# Mutations of an antibody Fv against a bacterial DUF1499 domain-containing protein

The target is a bacterial DUF1499 domain-containing protein: MFNFAGKRPNNLGVKDGKLAPCPGTPNCVNSQSDNPQSKIEPLPSVAIADLKKVIEGMEGAKIIEQTDNYLYAEFKTKLMGFVDDVEFYLDPNENVVHVRSASRLGKSDLGVNRKRIELIRSKLT

The starting Fv, with each chain numbered sequentially, is: VH: QITLKESGPTLVKPTQTLTLTCTFSGFTDNDGPIIISWIRQPPGKALEWLALIEDEDIKYNNPSLKSRLTVTKDTSKNQVVLTMTNMDPVDTATYYCARITRPPNFDYWGQGTLVTVSS VL: DIQMTQSPSSLSTSVGDRVTITCRASQGISIMLAWYQQKPGKAPKLLIYEASTLQSGVASRFSGSGSGTDFTFTISSLQPEDVATYFCQQAYSSPLTFGQGTKLEIK

A model of the two together, with the target as the first chain:
Amino acid sequence: MFNFAGKRPNNLGVKDGKLAPCPGTPNCVNSQSDNPQSKIEPLPSVAIADLKKVIEGMEGAKIIEQTDNYLYAEFKTKLMGFVDDVEFYLDPNENVVHVRSASRLGKSDLGVNRKRIELIRSKLT
Amino acid sequence: QITLKESGPTLVKPTQTLTLTCTFSGFTDNDGPIIISWIRQPPGKALEWLALIEDEDIKYNNPSLKSRLTVTKDTSKNQVVLTMTNMDPVDTATYYCARITRPPNFDYWGQGTLVTVSS
Amino acid sequence: DIQMTQSPSSLSTSVGDRVTITCRASQGISIMLAWYQQKPGKAPKLLIYEASTLQSGVASRFSGSGSGTDFTFTISSLQPEDVATYFCQQAYSSPLTFGQGTKLEIK
């Protein structure tokens, strides 16, 4: 296995009801972003435990942190070992699950982070 | 426009060391990581992966060639250099540099350079 | 190392015909397979990755399918410019390995 994992970012978690903004590169999506390049629709409101079941069935996923309203998973590719960081925030006021999905290395992901969130959406409905 | 180009000698003698340079250009923020691989093709035979490098801390050689291969990268010059020791006539091949992606396939290739190993 | 075996080794057919080439991995590789076209004296060109995903700018007459150990590459209607050698490549484990190729010619 090659190791292109990079470093775990230091801006994970929810601060003032928000996930970290995207850095402006196409390898990051965020449902709370106003930037069309990074904007993605939030997921339907589901319990974090139900979301965890979906994530655990996905290739390369590892749950790192879970609370009643927050889930953080790493997605690692098999051979190259690229890691994407995927966060979910169940917002009690908006009744949605906000998401951020971002690659650690490079600037382009060829749409993988957006495609991942849309795949998860399809598994929740 | 993304380009890669191999340069170096086209003829080496048995036991000599081959040094090839890959010069790359035209990558932008939207093109993904710049990970360069060396691949060779003996005349009429299958391609063989030799090595890849992202930087000096992240590089890998094909274990079938063991310590014969050294790969280095000079990001300031946009160059990757392959060094292959103890050349033999069976090493006669066209040598390519190519960009490897995620997933690991090769989406941009240089034109290749034929290296003949002969007395 | 994962061995990639292609079949047939050569193929001669007519313009407009459907072409099918197979690739077999010596162990399961999921969908981690790419297909390349190589014309004489030229570098390979990536056509398909992840077994079935068409690379940008590649004609829709090219397609791929399969998972695990058995993979198929298809040209739906052969064109004169498709004369080339075609290779598969596994992207599942190091070292990356290639099939020996299928030489495609027009009768």
């Amino acid at each position: 296995m090659f190791n292109f994992a990079g470093k775990r970012p230091n801006n994970l978690g929810v601060k003032d009801g928000k996930l970290a903004p995207c850095p402006g590169t196409p390898n990051c999506v965020n449902s709370q972003s106003d930037n069309p390049q990074s904007k993605i629709e939030p997921l339907p409101s589901v319990a974090i435990a139900d979301l965890k079941k979906v994530i655990e069935g996905m290739e390369g996923a590892k749950i790192i942190e879970q609370t009643d309203n927050y889930l953080y998973a790493e997605f690692k590719t098999k051979l190259m070992g690229f890691v994407d960081d995927v966060e979910f925030y169940l917002d009690p006021n908006e009744n949605v699950v906000h998401v951020r999905s971002a690659s650690r290395l490079g600037k382009s992901d060829l749409g993988v982070n957006r495609k991942r969130i849309e795949l998860i959406r399809s598994k929740l409905t | 426009q993304i380009t890669l180009k191999e340069s170096g000698p086209t003829l080496v003698k048995p036991t000599q060391t081959l040094t090839l340079t890959c010069t790359f250009s035209g990558f932008t923020d939207n093109d993904g990581p710049i990970i360069i691989s060396w691949i060779r093709q003996p005349p009429g035979k299958a391609l063989e992966w030799l090595a890849l490098i992202e930087d000096e801390d992240i590089k890998y050689n094909n274990p079938s060639l063991k310590s014969r291969l050294t790969v280095t990268k000079d990001t300031s010059k946009n160059q990757v250099v392959l060094t292959m020791t103890n050349m033999d006539p069976v090493d006669t091949a066209t040598y390519y540099c190519a960009r490897i992606t995620r997933p690991p396939n090769f989406d941009y290739w240089g034109q290749g350079t034929l290296v003949t190993v002969s007395s | 190392d994962i061995q990639m075996t292609q079949s047939p080794s050569s193929l001669s057919t007519s313009v407009g015909d459907r072409v099918t080439i197979t690739c077999r991995a010596s162990q399961g590789i999921s969908i981690m397979l790419a297909w390349y076209q190589q014309k004489p004296g030229k570098a390979p060109k990536l056509l398909i990755y992840e077994a079935s995903t068409l690379q940008s700018g590649v004609a829709s007459r090219f397609s791929g399918s399969g998972s695990g150990t058995d993979f198929t590459f298809t040209i739906s209607s052969l064109q004169p410019e498709d004369v080339a050698t075609y290779f598969c490549q596994q992207a599942y484990s190091s070292p990356l390995t290639f099939g020996q190729g299928t030489k495609l010619e027009i009768k």

All structures and effects on binding described here are inferred by computation, not observed in experiments.

## The heavy CDR2 surface and the CDR3 loops

The first mutant, heavy L52Y with light S93A, seems to diminish predicted affinity relative to the starting design. Heavy Leu52 originally rests against target Phe2 and Phe4, while light Ser93 only grazes target Leu79. The mutant cannot be placed reliably on the target. Tyrosine may crowd the two phenylalanines, although the effects of the mutations cannot be separated.

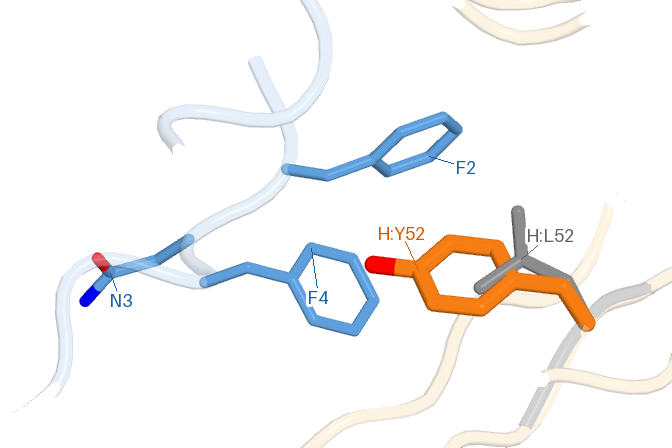
Heavy L52Y is overlaid on the earlier pose beside target Phe2, Asn3 and Phe4, with the old side chain gray, the new one orange and target residues blue. In every panel, a dashed line is a polar contact in that particular model; only those that persist from model to model count as bonds in the text.

In this binder, heavy N30T with heavy R102Y reduces modelled binding. Heavy Asn30 lies at the margin, near target Pro26 and Ser108, whereas heavy Arg102 leans on target Phe82 and forms a salt bridge with target Asp84. No dependable pose emerges, and the loss of that charge pair is one plausible cause.

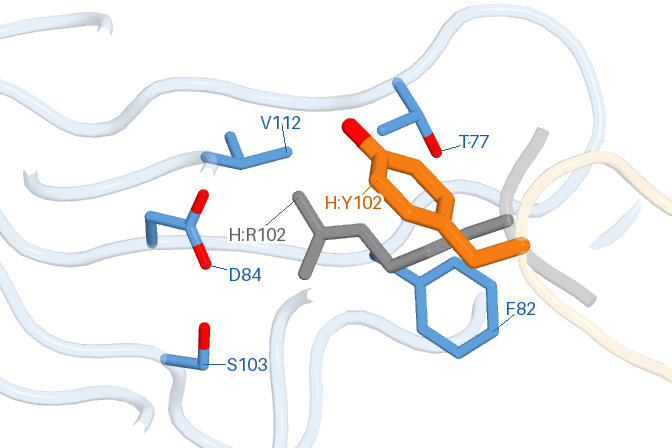
Heavy R102Y is shown with target Thr77, Phe82, Asp84, Ser103 and Val112.

Carrying heavy L52W and light A91V, the Fv is predicted to underperform the working design, which is still the starting sequence. Its binding geometry is uncertain. Since light Ala91 hardly reaches target Leu79, suspicion falls more on the bulky indole that replaces leucine beside target Phe2 and Phe4.

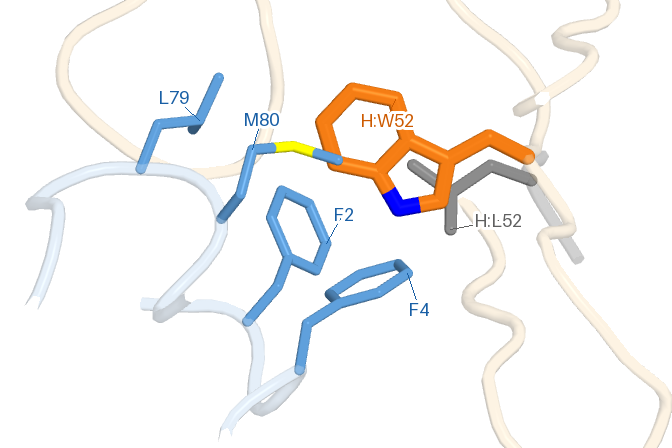
Heavy L52W is shown with target Phe2, Phe4, Leu79 and Met80.

The computed verdict on heavy R102F alone is reduced binding. Phenylalanine could in principle stack against target Phe82, but it cannot pair with target Asp84, and the model finds no convincing arrangement. A rigid, neutral ring appears to be a poor substitute for the flexible, charged arginine.

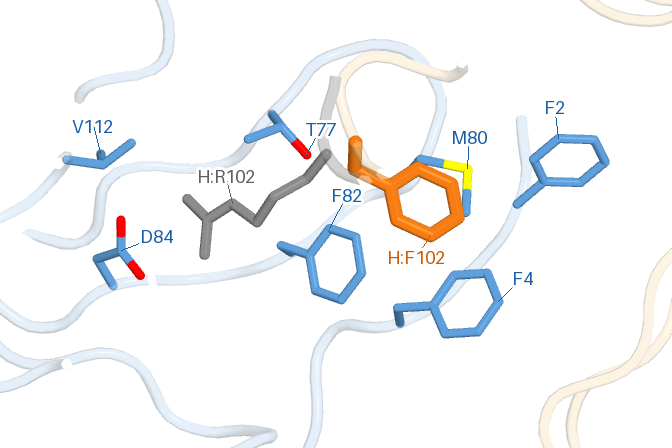
Heavy R102F is overlaid on the earlier pose among target residues including Met80, Phe82 and Asp84.

For the mutant combining heavy R102I and heavy P104G, the interface is expected to bind about as well as before. Isoleucine preserves the contact with target Phe82, giving up both the salt bridge and an unfavorable proximity to target Arg116. Glycine largely relinquishes the proline's packing against target Leu79 and Met80, while light Leu96 gains contact with that same leucine. Gains and losses may cancel, and the pair is not carried forward.

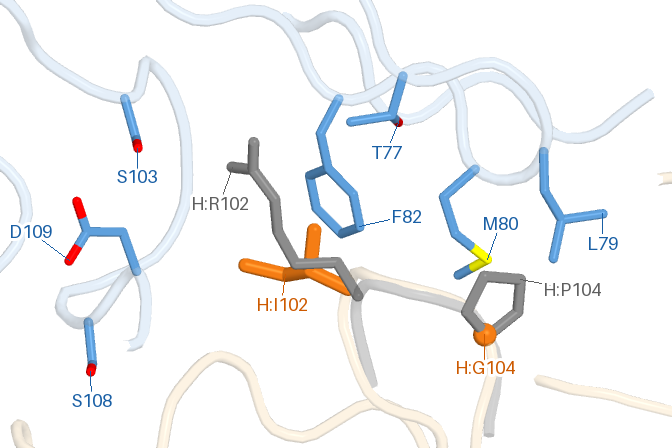
Heavy R102I and P104G are shown with target residues including Leu79, Met80 and Phe82.

In the light Y92H mutant, predicted recognition of the target roughly equals that of the working design. Light Tyr92 lies against target Lys78 and hydrogen-bonds to it, whereas histidine merely brushes target Leu79. The lysine contacts therefore seem to contribute little, and the working design keeps its tyrosine.

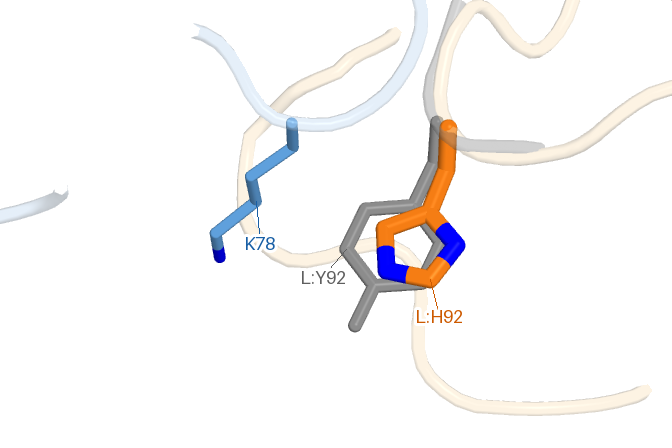
Light Y92H is shown with target Lys78.

## Around target Phe4

Heavy E54I seems to diminish computed affinity. Heavy Glu54 sits against target Phe4, so a hydrophobic replacement might look suitable, yet the mutant has no well-defined pose. The unbranched stem of glutamate may fit the ring better, or its charge may matter, but the contacts do not settle this.

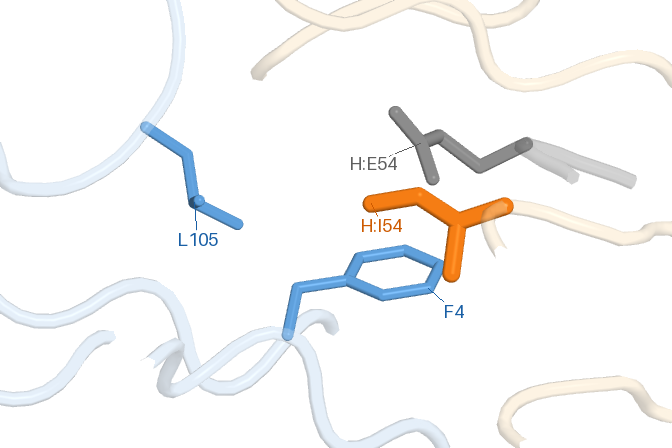
Heavy E54I is shown with target Phe4 and Leu105.

In this Fv, heavy E54S together with heavy R102I reduces predicted binding. Serine offers less surface to target Phe4, and isoleucine cannot form the salt bridge to target Asp84. Either loss could be responsible, and the modelled complex is too uncertain to distinguish them.

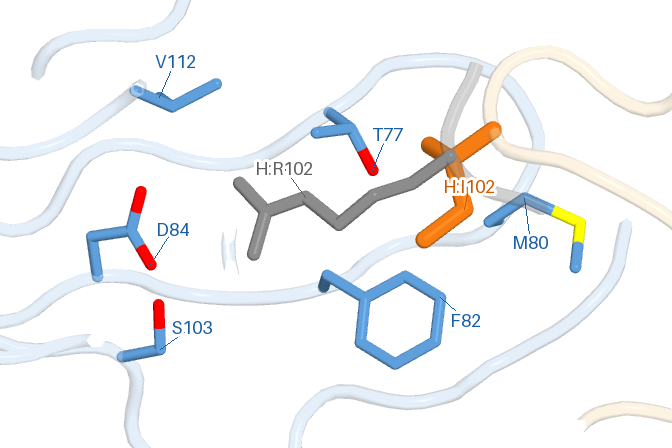
Heavy R102I is shown with target residues including Met80, Phe82 and Asp84.

With heavy I58W, the binder is expected to fall short of the working design. Heavy Ile58 also touches target Phe4, and its replacement leaves the pose unresolved. Tryptophan may be too large for a site already shared with heavy Ile35, Leu52 and Glu54. The starting sequence remains the working design.

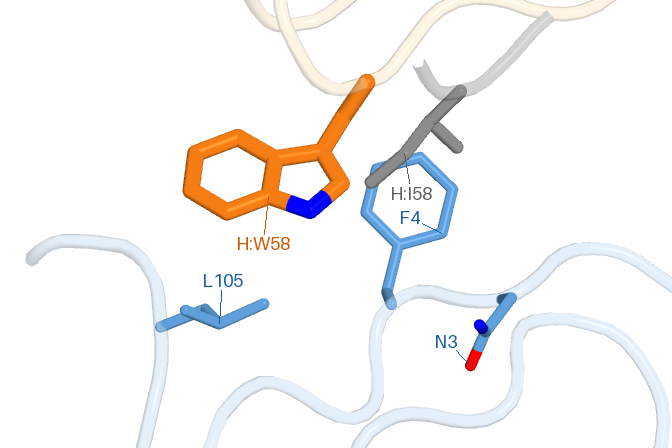
Heavy I58W is shown with target Asn3, Phe4 and Leu105.

## Around target Leu79

The verdict on heavy P104G alone is improved binding in the model, and this mutant becomes the working design. Where proline presses against target Leu79 and Met80, glycine only skims them, and light Leu96 now meets target Leu79. Removing the rigid ring may let this target loop settle toward the light chain. The result also suggests that heavy R102I offsets the glycine's benefit when the two are combined.

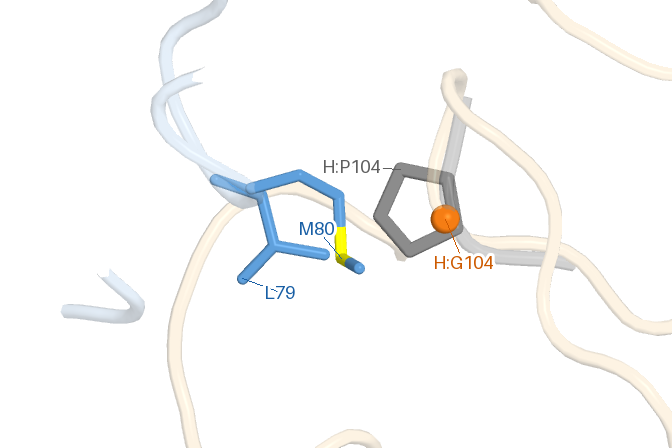
Heavy P104G is shown with target Leu79 and Met80.

For the mutant with heavy L52I and light L96Y, the interface is predicted to bind worse, and neither mutation is kept. Both leucines make nonpolar contacts, the heavy one with target Phe2 and Phe4 and the light one with target Leu79. Altered branching or added bulk could disturb that fit, but there is no trustworthy pose to show how.

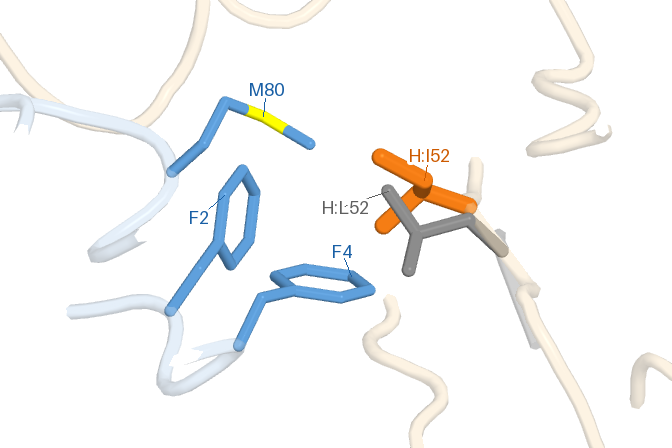
Heavy L52I is shown with target Phe2, Phe4 and Met80.

In the light L96P mutant, computed recognition improves over the working design, and the mutation is retained. Proline maintains the contact with target Leu79 and adds one with target Phe2. Elsewhere, light Ser30 gains a hydrogen bond to target Glu59, and the backbones of light Tyr92 and target Leu79 become hydrogen-bonded. The compact ring may both fill nonpolar space and hold light CDR3 in a suitable shape.

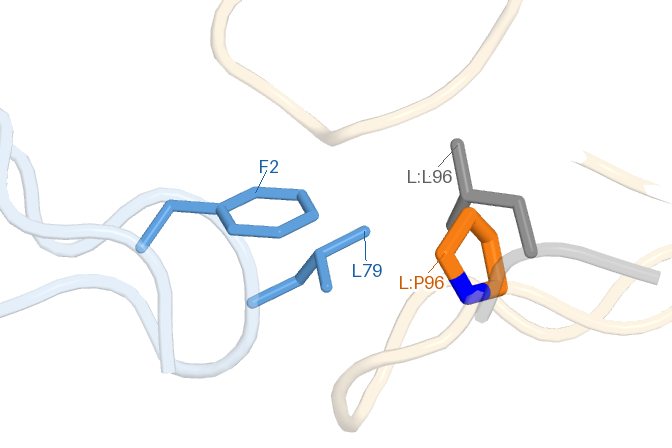
Light L96P is shown with target Phe2 and Leu79.

## The target's Lys107 loop and Phe2 site

Heavy G32L with heavy P103R seems to enhance predicted affinity, and both join the working design. Beforehand, heavy Gly32 scarcely meets target Ser108 and heavy Pro103 has no consistent partner. Heavy Leu32 now forms backbone-to-backbone hydrogen bonds with target Lys107 and Ser108, which suggests an effect on loop conformation more than on side-chain burial. Heavy Arg103 lies along target Leu110 and hydrogen-bonds to its backbone, while heavy Arg102 gains contact with target Asp109. Neither mutation is tested alone, so the improvement belongs to the pair.

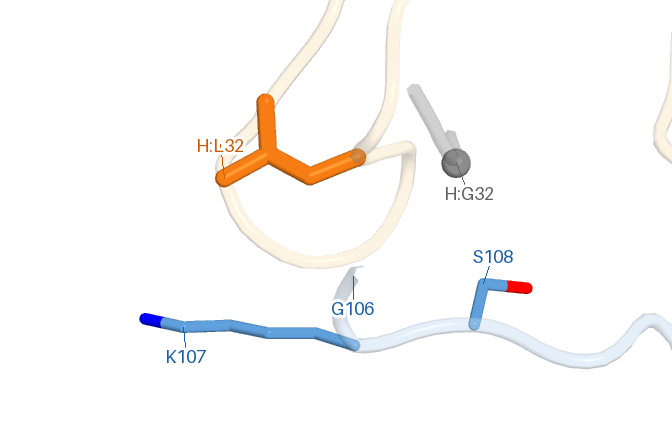
Heavy G32L is shown with target Gly106, Lys107 and Ser108.

In this binder, heavy L52V with light P96M reduces modelled binding, leaving the working design unchanged. Valine still touches target Phe2 and Phe4, and methionine still reaches target Phe2 and Leu79. Heavy Pro33 and Tyr60 even gain contacts with target Leu105 and Phe4, respectively. However, the backbone hydrogen bond between light Tyr92 and target Leu79 disappears. This is consistent with proline shaping light CDR3, although the shorter valine may also contribute to the decline.

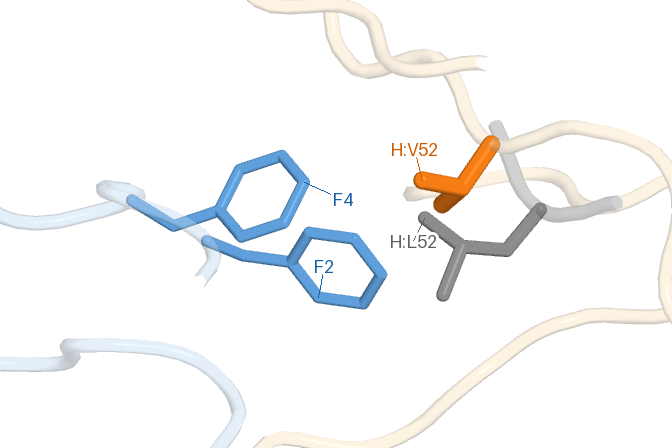
Heavy L52V is shown with target Phe2 and Phe4.

## The interface as a whole

The best design carries heavy G32L, P103R and P104G with light L96P, and is predicted to bind far better than the starting Fv: VH: QITLKESGPTLVKPTQTLTLTCTFSGFTDNDLPIIISWIRQPPGKALEWLALIEDEDIKYNNPSLKSRLTVTKDTSKNQVVLTMTNMDPVDTATYYCARITRRGNFDYWGQGTLVTVSS VL: DIQMTQSPSSLSTSVGDRVTITCRASQGISIMLAWYQQKPGKAPKLLIYEASTLQSGVASRFSGSGSGTDFTFTISSLQPEDVATYFCQQAYSSPPTFGQGTKLEIK

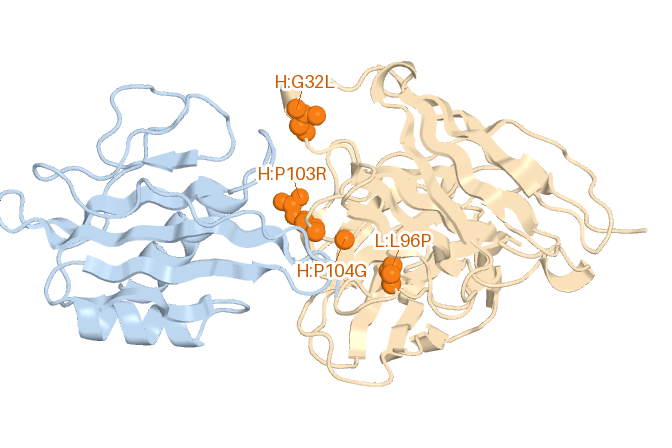
The final complex is shown with the target pale blue, the binder pale orange and the side chains that differ from the start as orange spheres.

The predictions favor a closely fitted, largely nonpolar surface around target Phe2 and Phe4. Heavy Trp49, Leu52 and Tyr60 with light Ser94 and Pro96 surround the first ring, while heavy Ile35, Leu52, Glu54 and Ile58 meet the second. At heavy position 102 they favor arginine, which combines packing against target Phe82 with a salt bridge to target Asp84, despite the nearby target Arg116.

They also favor residues that appear to position the binder's loops against those of the target. Near target Leu79, these are glycine at heavy 104 and proline at light 96, while light 92 tolerates histidine in the starting background. Along target Lys107 to Leu110, leucine at heavy 32 and arginine at heavy 103 together supply hydrogen bonds to the target backbone.

The predictions disfavor aromatic rings at heavy 102, tryptophan at heavy 58 and isoleucine at heavy 54. Every replacement tried for heavy Leu52 also fares worse, though always alongside a second mutation. Overall, this target appears to reward shape fit, charge pairing and backbone hydrogen bonding more than added hydrophobic bulk.